# Tuning a minibinder against an exosome protein from Ignisphaera aggregans

The site on this exosome protein from the archaeon Ignisphaera aggregans mixed two kinds of chemistry. A leucine and several tyrosines offered surfaces for packing, while acidic and basic side chains lay around them. A binder had to cover the nonpolar parts without leaving the charged groups short of water or partners.

Target sequence: MRRDIEVTEITITTHCHATEDIEKVKKAFLNVIPRELHGSTKIDIEVLHGYYGNPITKLKSRFKNNEAIQVLKHILSLLSKSDISYILSSLELRYYKKSNKIYLRLDKQAAYLGRLALYEGDDAIVVEISFSVLKSLEAVKEYINRLYMELQNVDRSISSS

Starting binder, 63 residues: GKKEERMLKALAKEYEKMNAKELMELVQEYYAEGVPGKTIKLAEEFYWKKKAEEQKAAKKKNQ

Backbone model:
């Protein structure tokens, strides 16, 4: 009952501007998603029109339950230690009470290159994370830290082989 | 440019009037709305400043 907090949904969203190569933006987008999920991932594509008709393409994918957990693990495994530490220390700023979600913003260029990094600019890959019960931000911090520590132990075992 | 600098200066004046809780809620909304990154960064800087000031004041009150 207590400690039954689990991620239930992840939504990943980004935009492809008219000046960008859609195939490169798709690659960046897919690199946020574990490779074992790429074949079954549905990317919702919406073409929007800006002022004067310039197209902006929105890419969106949604992952539920076990797949959302896999996506979160993938993201945590590719973020740097310093980015993980910053997420945990700034978690109260990333929580939006009206939607009961945690928001992360990732660098599109880093993602294209196969790395994940937090991003302060406008043009980001947005990751929205929903939990089964969001009783406290401390519980969310504990969950993320525990998951990250599990990934570090697995990674240490593999590299020592 | 010059227009962006004036906007950020005006925002800084507004953020200076806000307490840590108000700034926290504003930053949370900024992330959800996709507000420009420079605006988020400025608001976060004020948040951390105000949070530190309020924690220090609370410690003095409890002594």
């Amino acid at each position: 009952m207590r400690r039954d907090i689990e991620v239930t949904e992840i939504t990943i969203t980004t935009h492809c501007h008219a000046t960008e190569d859609i195939e490169k933006v798709k690659k960046a987008f897919l690199n946020v998603i574990p490779r074992e999920l790429h074949g079954s991932t549905k990317i919702d594509i919406e073409v929007l029109h800006g002022y004067y008709g310039n197209p902006i393409t929105k890419l969106k994918s949604r992952f539920k339950n076990n797949e959302a957990i896999q996506v979160l693990k993938h993201i945590l495994s590719l973020l740097s230690k310093s980015d993980i530490s910053y997420i945990l220390s700034s978690l109260e700023l990333r929580y939006y009470k009206k939607s009961n979600k945690i928001y992360l913003r990732l660098d599109k260029q880093a993602a294209y290159l196969g790395r994940l990094a937090l991003y302060e600019g406008d043009d980001a890959i947005v990751v929205e994370i929903s939990f089964s019960v969001l009783k406290s931000l401390e519980a969310v911090k504990e969950y993320i830290n525990r998951l990250y520590m599990e990934l570090q132990n697995v990674d240490r075992s593999i590299s020592s082989s | 440019g010059k227009k962006e600098e004036r906007m950020l200066k005006a925002l800084a004046k507004e953020y200076e009037k806000m307490n840590a809780k108000e700034l926290m809620e504003l930053v949370q909304e900024y992330y959800a709305e996709g507000v420009p990154g420079k605006t988020i960064k400025l608001a976060e800087e004020f948040y951390w400043k105000k949070k530190a000031e309020e924690q220090k004041a609370a410690k003095k009150k409890n002594q």

In the starting model, the binder's second and third helices faced the target. Binder residues Met24, Val27, Gln28, Tyr31, Glu44, Tyr47 and Trp48 surrounded the target's helical Leu93, and Ala32 lay against the target's Tyr96 and Tyr103. The binder's Lys51 and Lys41 formed salt bridges with the target's Glu92 and Glu120, respectively, and the backbone of binder Gly37 hydrogen-bonded to Asp122 in a target loop.

All structures and outcomes here were computed, and none was confirmed by experiment. Each candidate was made from the working design, the highest-ranking sequence up to that point, and compared with it. Mutations were always in the binder.

1. Lys38→Arg changed a residue in the third helix that only grazed the target's Glu120. The candidate ranked higher and became the working design. Arg38 formed a salt bridge with the target's Asp122 and also hydrogen-bonded to it through the binder backbone. Since both residues are positive, the gain probably came from geometry: arginine's flat guanidinium group is well shaped to pair with a carboxylate.

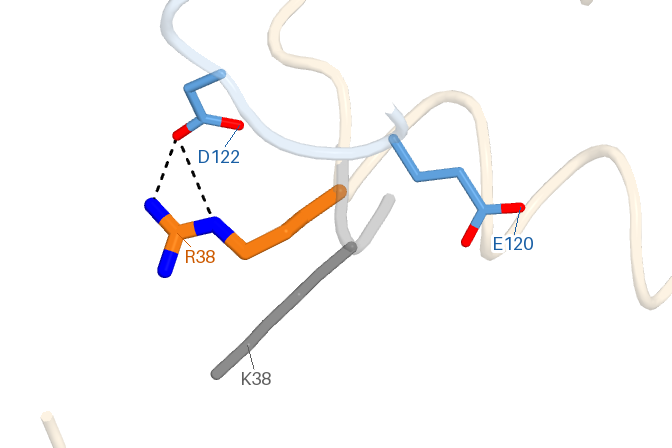
Lys38→Arg near the target's Glu120 and Asp122, with the old side chain in gray, the new one in orange and target residues in blue. Each close-up shows one of several predicted models, with close polar atoms joined by dashes; the text follows the consensus of the predictions, so the two can differ.

2. Tyr31→Phe removed the hydroxyl from a second-helix ring that rested against the target's Leu93, Arg94, Tyr103 and Arg105. Computed binding was essentially unchanged, and tyrosine stayed. Phe31 met the same residues, suggesting that the ring did the useful work and the hydroxyl added little.

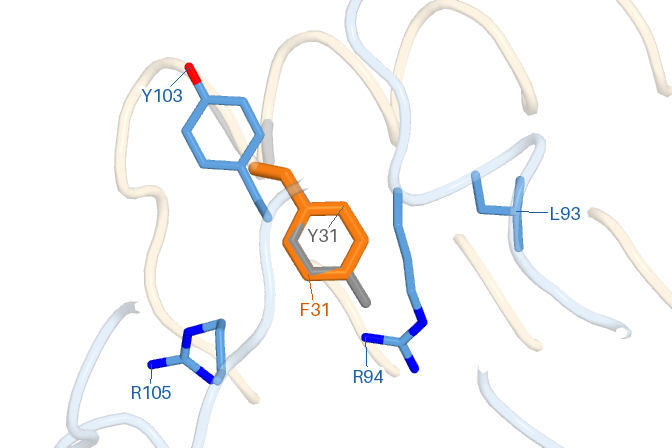
Tyr31→Phe with the target's Leu93, Arg94, Tyr103 and Arg105.

3. Pro36→Ser altered the loop before the third helix, where proline lightly touched the target's Asp122. The mutation was computed to be unfavorable and was dropped. Ser36 made a similarly light contact, but the binder's Glu4 now lay close to Asp122, bringing like charges together. Proline restricts the backbone, so it may have held the loop in an arrangement that avoided this repulsion.

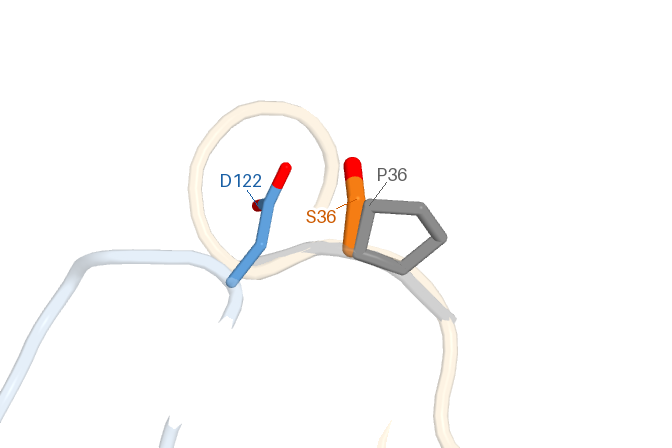
Pro36→Ser beside the target's Asp122.

4. Trp48→Ile replaced a broad third-helix ring that lay over the target's Ser90 and Leu93. The candidate ranked far lower and was discarded. The prediction no longer placed the binder with confidence, so no new contacts could be read. Isoleucine is hydrophobic too, but it was probably too short and differently shaped to cover the same surface.

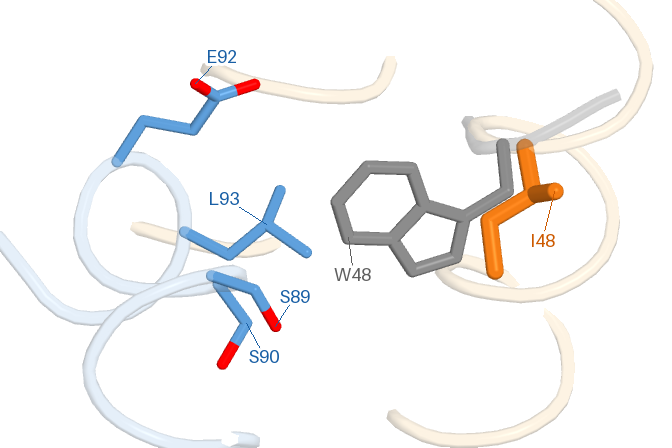
Trp48→Ile with the target's Ser89, Ser90, Glu92 and Leu93.

5. Glu4→Met changed a first-helix residue that had no consistent contact with the target. Computed binding went up, and Met4 joined Arg38 in the working design. The methionine only brushed the target's Asp122, which seemed too little to explain the gain. A likelier reason was the removal of a negative charge near an acidic loop, a proximity already seen in candidate 3.

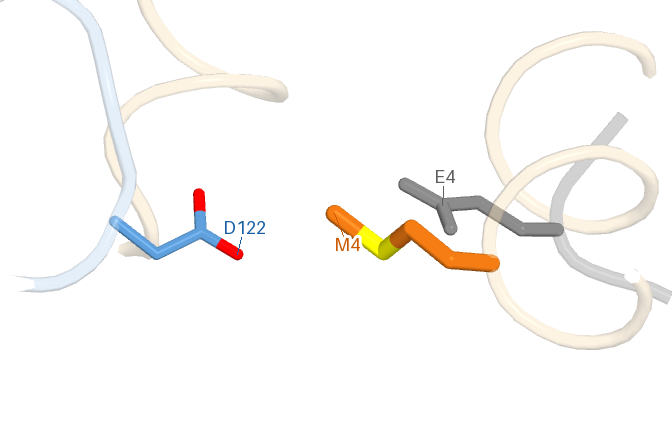
Glu4→Met near the target's Asp122.

6. Gln28→Tyr was made in the second helix, where glutamine hydrogen-bonded to the backbone of the target's Glu92 and packed against Leu93. It was predicted to destabilize the complex severely and was not kept. No reliable binding pose emerged. A bulky, rigid ring probably could not fit where the slender glutamine had reached in to the target's main chain.

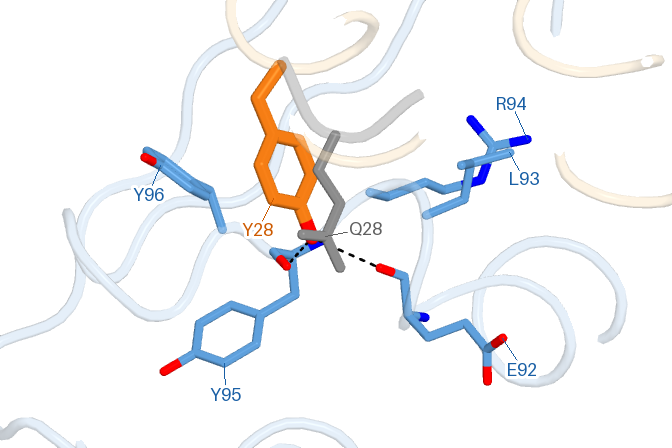
Gln28→Tyr with the target's Glu92, Leu93, Arg94, Tyr95 and Tyr96.

7. Arg38→Ile replaced the residue that packed against the target's Asp122 and held it by a salt bridge and a backbone hydrogen bond. Computed binding fell sharply, so arginine remained. Ile38 made only glancing contact with Glu120 and Asp122. A short hydrocarbon side chain has nothing to offer a carboxylate, and the lost polar interactions were the likely cause.

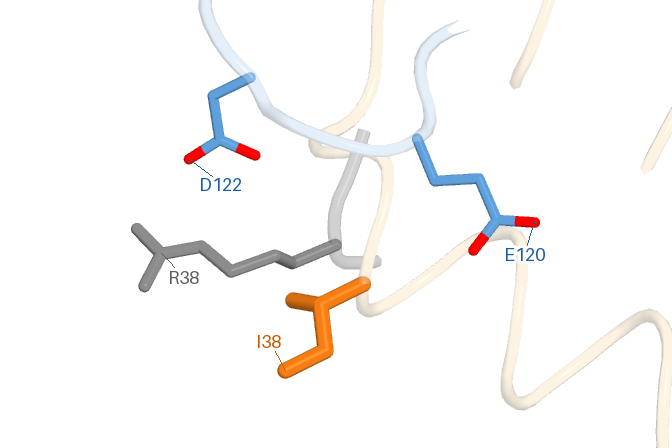
Arg38→Ile near the target's Glu120 and Asp122.

8. Thr39→Ile and Glu44→Ser were made together in the third helix. Thr39 had no regular contact with the target, while Glu44 packed against the target's Leu93. The pair was computed to be favorable, and both mutations entered the working design. Ile39 still made no steady contact, and Ser44 scarcely reached Leu93, so the contacts did not explain the gain. Removing an acid next to a nonpolar patch may have helped, as might better packing within the binder, but neither mutation was tested alone.

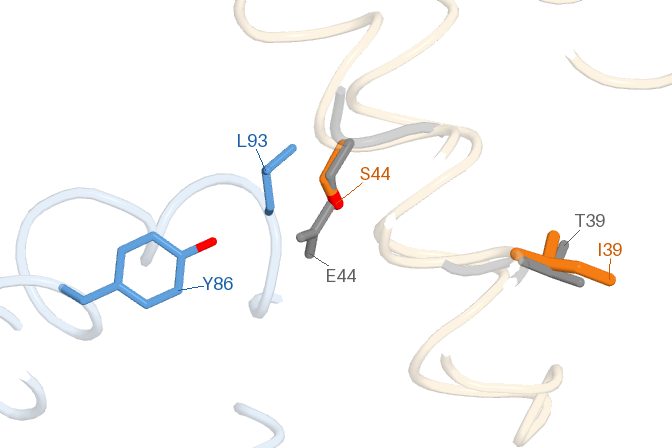
Glu44→Ser and Thr39→Ile, with the target's Tyr86 and Leu93.

9. Trp48→Phe put a smaller ring where tryptophan now covered the target's Ser90, Glu92 and Leu93. The candidate ranked about level with the working design, which kept tryptophan. Phe48 gave up the contact with Glu92 but still lay on Ser90 and Leu93. Set beside the isoleucine result, this suggested that a flat face reaching those residues mattered more than the full size of the indole.

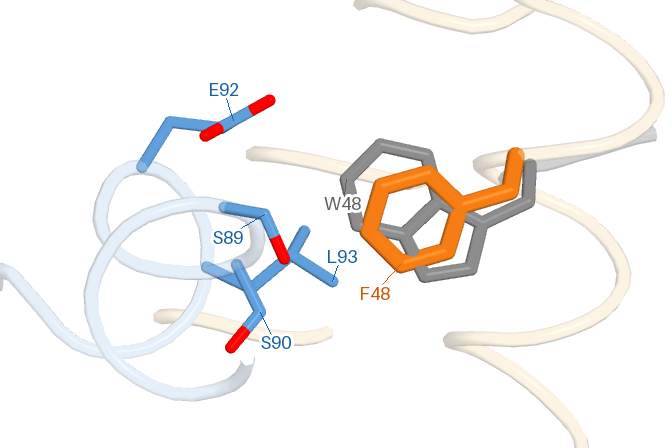
Trp48→Phe with the target's Ser89, Ser90, Glu92 and Leu93.

10. Met24→Phe changed a second-helix residue that rested on the target's Leu93. The mutation was expected to hurt badly and was rejected. Phe24 touched Glu92 as well as Leu93, and the binder's Gln28 gained a hydrogen bond to the backbone of the target's Tyr95, so the contacts gave no account of the loss. Flexible methionine may have followed the surface in a way that a rigid ring could not.

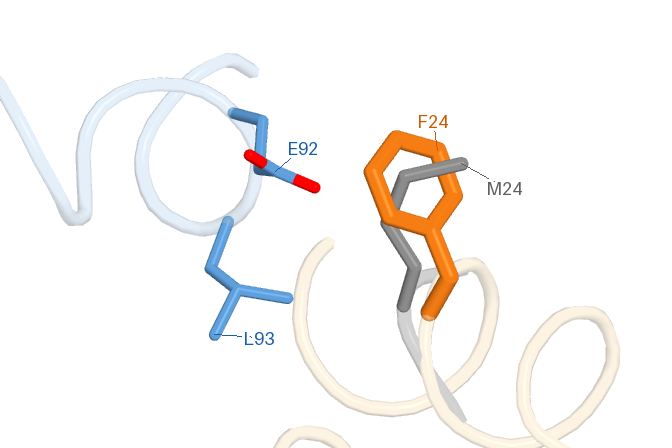
Met24→Phe against the target's Glu92 and Leu93.

11. Glu29→Asp shortened a second-helix side chain that hydrogen-bonded to the target's Tyr96. The predicted effect was neutral, and glutamate was retained. Asp29 lost the hydrogen bond and only skimmed Tyr96. The bond was apparently worth little, as is common where water can take a partner's place.

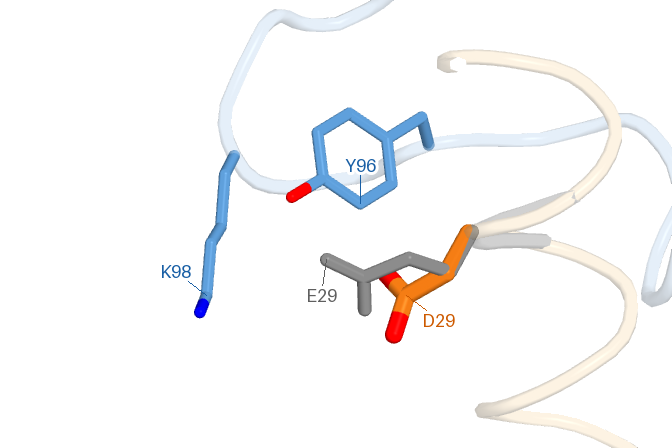
Glu29→Asp near the target's Tyr96 and Lys98.

12. Glu29→Ser shortened the same partner of the target's Tyr96 further and removed its charge. Computed binding held steady, and the working design stayed as it was. Ser29 also made only faint contact with Tyr96, which implied that neither length nor negative charge was important here.

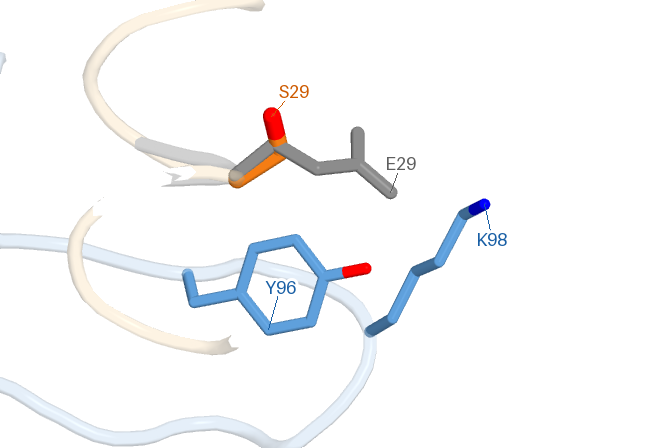
Glu29→Ser near the target's Tyr96 and Lys98.

13. Val27→Tyr enlarged a compact second-helix residue that packed against the target's Leu93. The candidate ranked much lower and was set aside. The model could not settle on a pose for it. Valine sat among the side chains enclosing Leu93, and there was probably no room for a phenol ring.

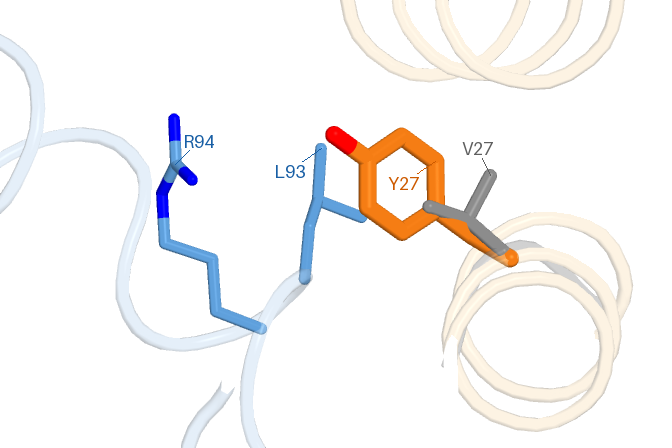
Val27→Tyr laid onto the earlier design's pose, with the target's Leu93 and Arg94.

14. Gln28→Arg and Trp48→Arg were introduced together. Gln28 hydrogen-bonded to the backbone of the target's Glu92 and packed against Leu93 and Tyr95, while Trp48 covered Ser90, Glu92 and Leu93. Computed binding went down, and neither mutation was kept. Arg28 preserved the glutamine's interactions, whereas Arg48 only grazed the target's Tyr86 and Leu93. Lost packing at position 48 was thus the more plausible cause, although the two effects could not be separated.

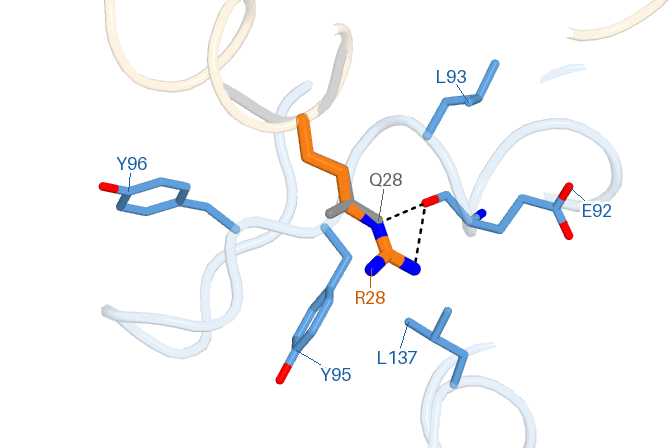
Gln28→Arg with the target's Glu92, Leu93, Tyr95, Tyr96 and Leu137.

15. Met24→Val and Gln28→Lys changed residues one turn apart in the second helix. Both touched the target's Leu93, and Gln28 also met Tyr95 and hydrogen-bonded to the backbone of Glu92. The combination was computed to be strongly unfavorable and was dropped. Val24 still packed against Leu93, but Lys28 lost the glutamine's contacts and lay against the target's Tyr96 instead. The missing hydrogen bond may have been costly, though the shorter valine could also have contributed.

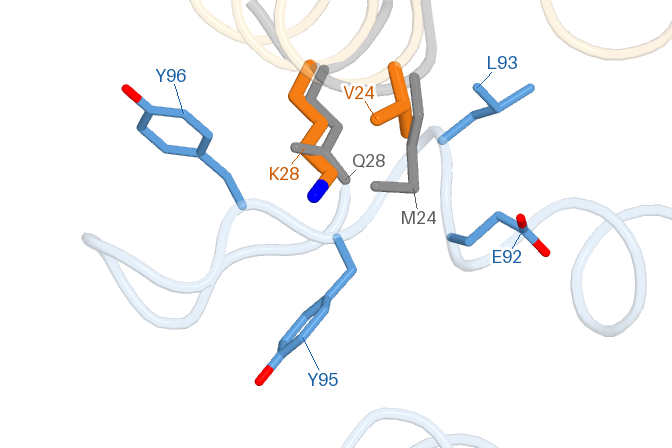
Gln28→Lys and Met24→Val with the target's Glu92, Leu93, Tyr95 and Tyr96.

16. Gln28→Thr and Arg38→Glu altered the binder's hydrogen-bonding partner for the target's Glu92 backbone and its salt-bridge partner for Asp122. Together they were predicted to destabilize the complex greatly, and both were discarded. Thr28 packed against Leu93, Tyr95 and Tyr96 without the hydrogen bond, and Glu38 hardly touched Asp122. The binder's Tyr31 gained a hydrogen bond to the target's Glu120, but Pro36 no longer packed on Asp122 and Lys41 lost its salt bridge with Glu120. An acid facing this acidic loop probably loosened the whole region, though the threonine's share was unknown.

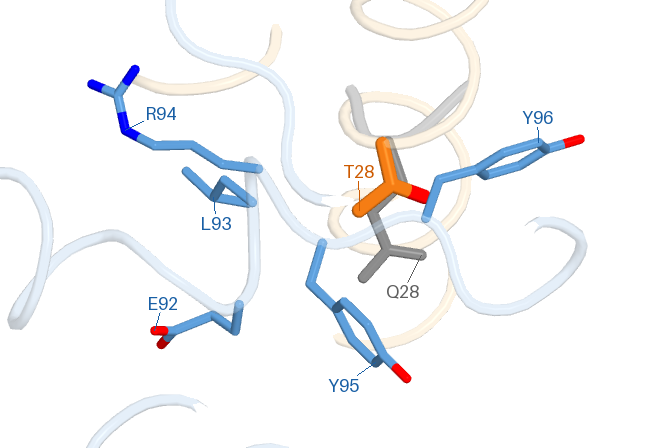
Gln28→Thr with the target's Glu92, Leu93, Arg94, Tyr95 and Tyr96.

17. Glu29→Asp was combined with Ala32→Ile. Glu29 hydrogen-bonded to the target's Tyr96, and Ala32, also in the second helix, nestled against Tyr96 and Tyr103. The candidate ranked far below the working design and went no further. Its position on the target was left uncertain. Because Glu29→Asp alone had been neutral, Ala32→Ile was the likely cause: a branched side chain may have been too large for a space that suited a methyl group.

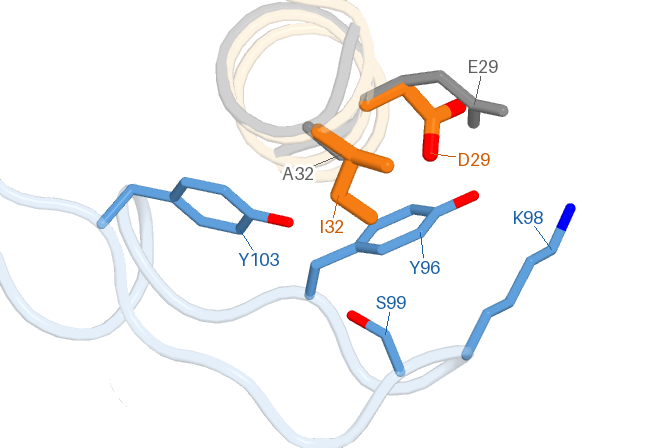
Ala32→Ile and Glu29→Asp laid onto the earlier design's pose, with the target's Tyr96, Lys98, Ser99 and Tyr103.

18. Gly37→Asn and Arg38→Lys changed the start of the third helix. Both original residues hydrogen-bonded through their backbones to the target's Asp122, and Arg38 added packing and a salt bridge. Computed binding dropped steeply, and the pair was rejected. Asn37 kept the backbone bond, packed against the target's Glu120 and Gly121, and hydrogen-bonded to Arg105 and the Glu120 backbone, but Lys38 had no stable contact. The binder's Gln28 and Val35 gained interactions, while Tyr31, Pro36 and Lys41 lost packing against the target's Arg105, Asp122 and Glu120, respectively. Candidate 1 had already favored arginine over lysine, and adding a side chain at position 37 may have shifted the fit as well.

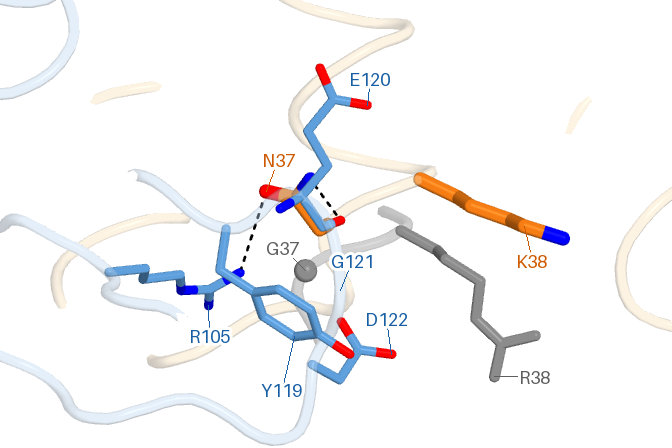
Gly37→Asn and Arg38→Lys with the target's Arg105, Tyr119, Glu120, Gly121 and Asp122.

19. Arg38→Asn and Ser44→Arg removed the arginine that engaged the target's Asp122 and placed one where serine lightly touched Leu93. The pair was expected to hurt substantially and was not adopted. Arg44 hydrogen-bonded to the target's Tyr86, packed against Leu93 and Glu120, and formed a salt bridge with Glu120, while Asn38 merely brushed Asp122. The binder's Tyr31 gained a hydrogen bond to Glu120 but lost its packing on Tyr103, and Pro36 and Lys41 lost packing on the acidic loop. The new salt bridge apparently could not replace the one at Asp122, although Arg44 might also have crowded its neighbors.

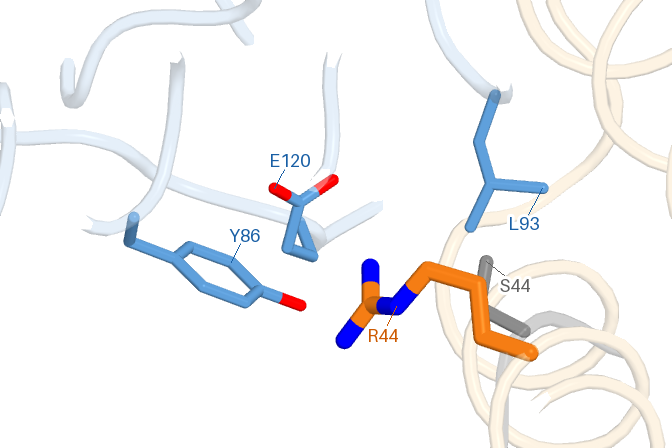
Ser44→Arg with the target's Tyr86, Leu93 and Glu120.

The best design overall was candidate 8, which carried Glu4→Met, Lys38→Arg, Thr39→Ile and Glu44→Ser. It ranked far higher than the starting binder, and its interface was predicted with confidence.

Final binder: GKKMERMLKALAKEYEKMNAKELMELVQEYYAEGVPGRIIKLASEFYWKKKAEEQKAAKKKNQ

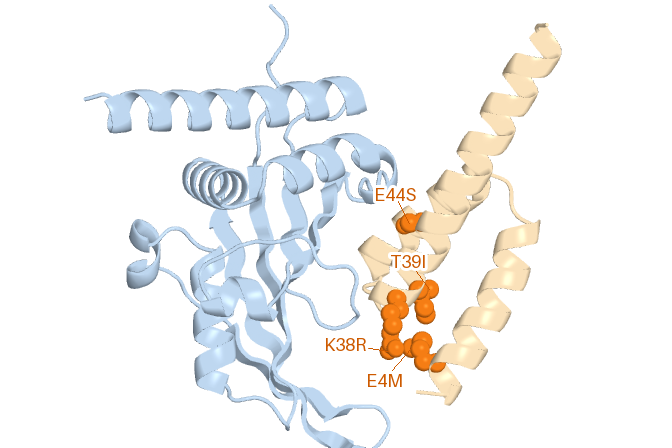
The whole final complex, with the target in pale blue, the binder in pale orange and the side chains that differ from the start as orange spheres.

The predictions favored a binder that fitted closely around the target's Leu93. That meant a flexible methionine at binder position 24, a compact valine at 27, and aromatic rings at 31 (tyrosine or phenylalanine) and 48 (tryptophan or phenylalanine). Glutamine suited position 28, where it reached the backbone of the target's Glu92, and a small alanine appeared to suit position 32 against Tyr96 and Tyr103. The binder's Tyr47 and Lys51 engaged Glu92, and Lys41 paired with Glu120, but these positions were never varied.

At the target's acidic loop, the predictions favored arginine at binder position 38, preceded by Pro36 and Gly37, although the glycine was changed only as part of a pair. They also preferred methionine to glutamate at position 4, and Ile39 with Ser44 as a combination. Position 29 tolerated shorter polar residues. The changes they argued against were rings at 24, 27 or 28, probably added bulk at 32, isoleucine in place of the ring at 48, and any trade that gave up the salt bridge between Arg38 and the target's Asp122, even when it brought new contacts elsewhere.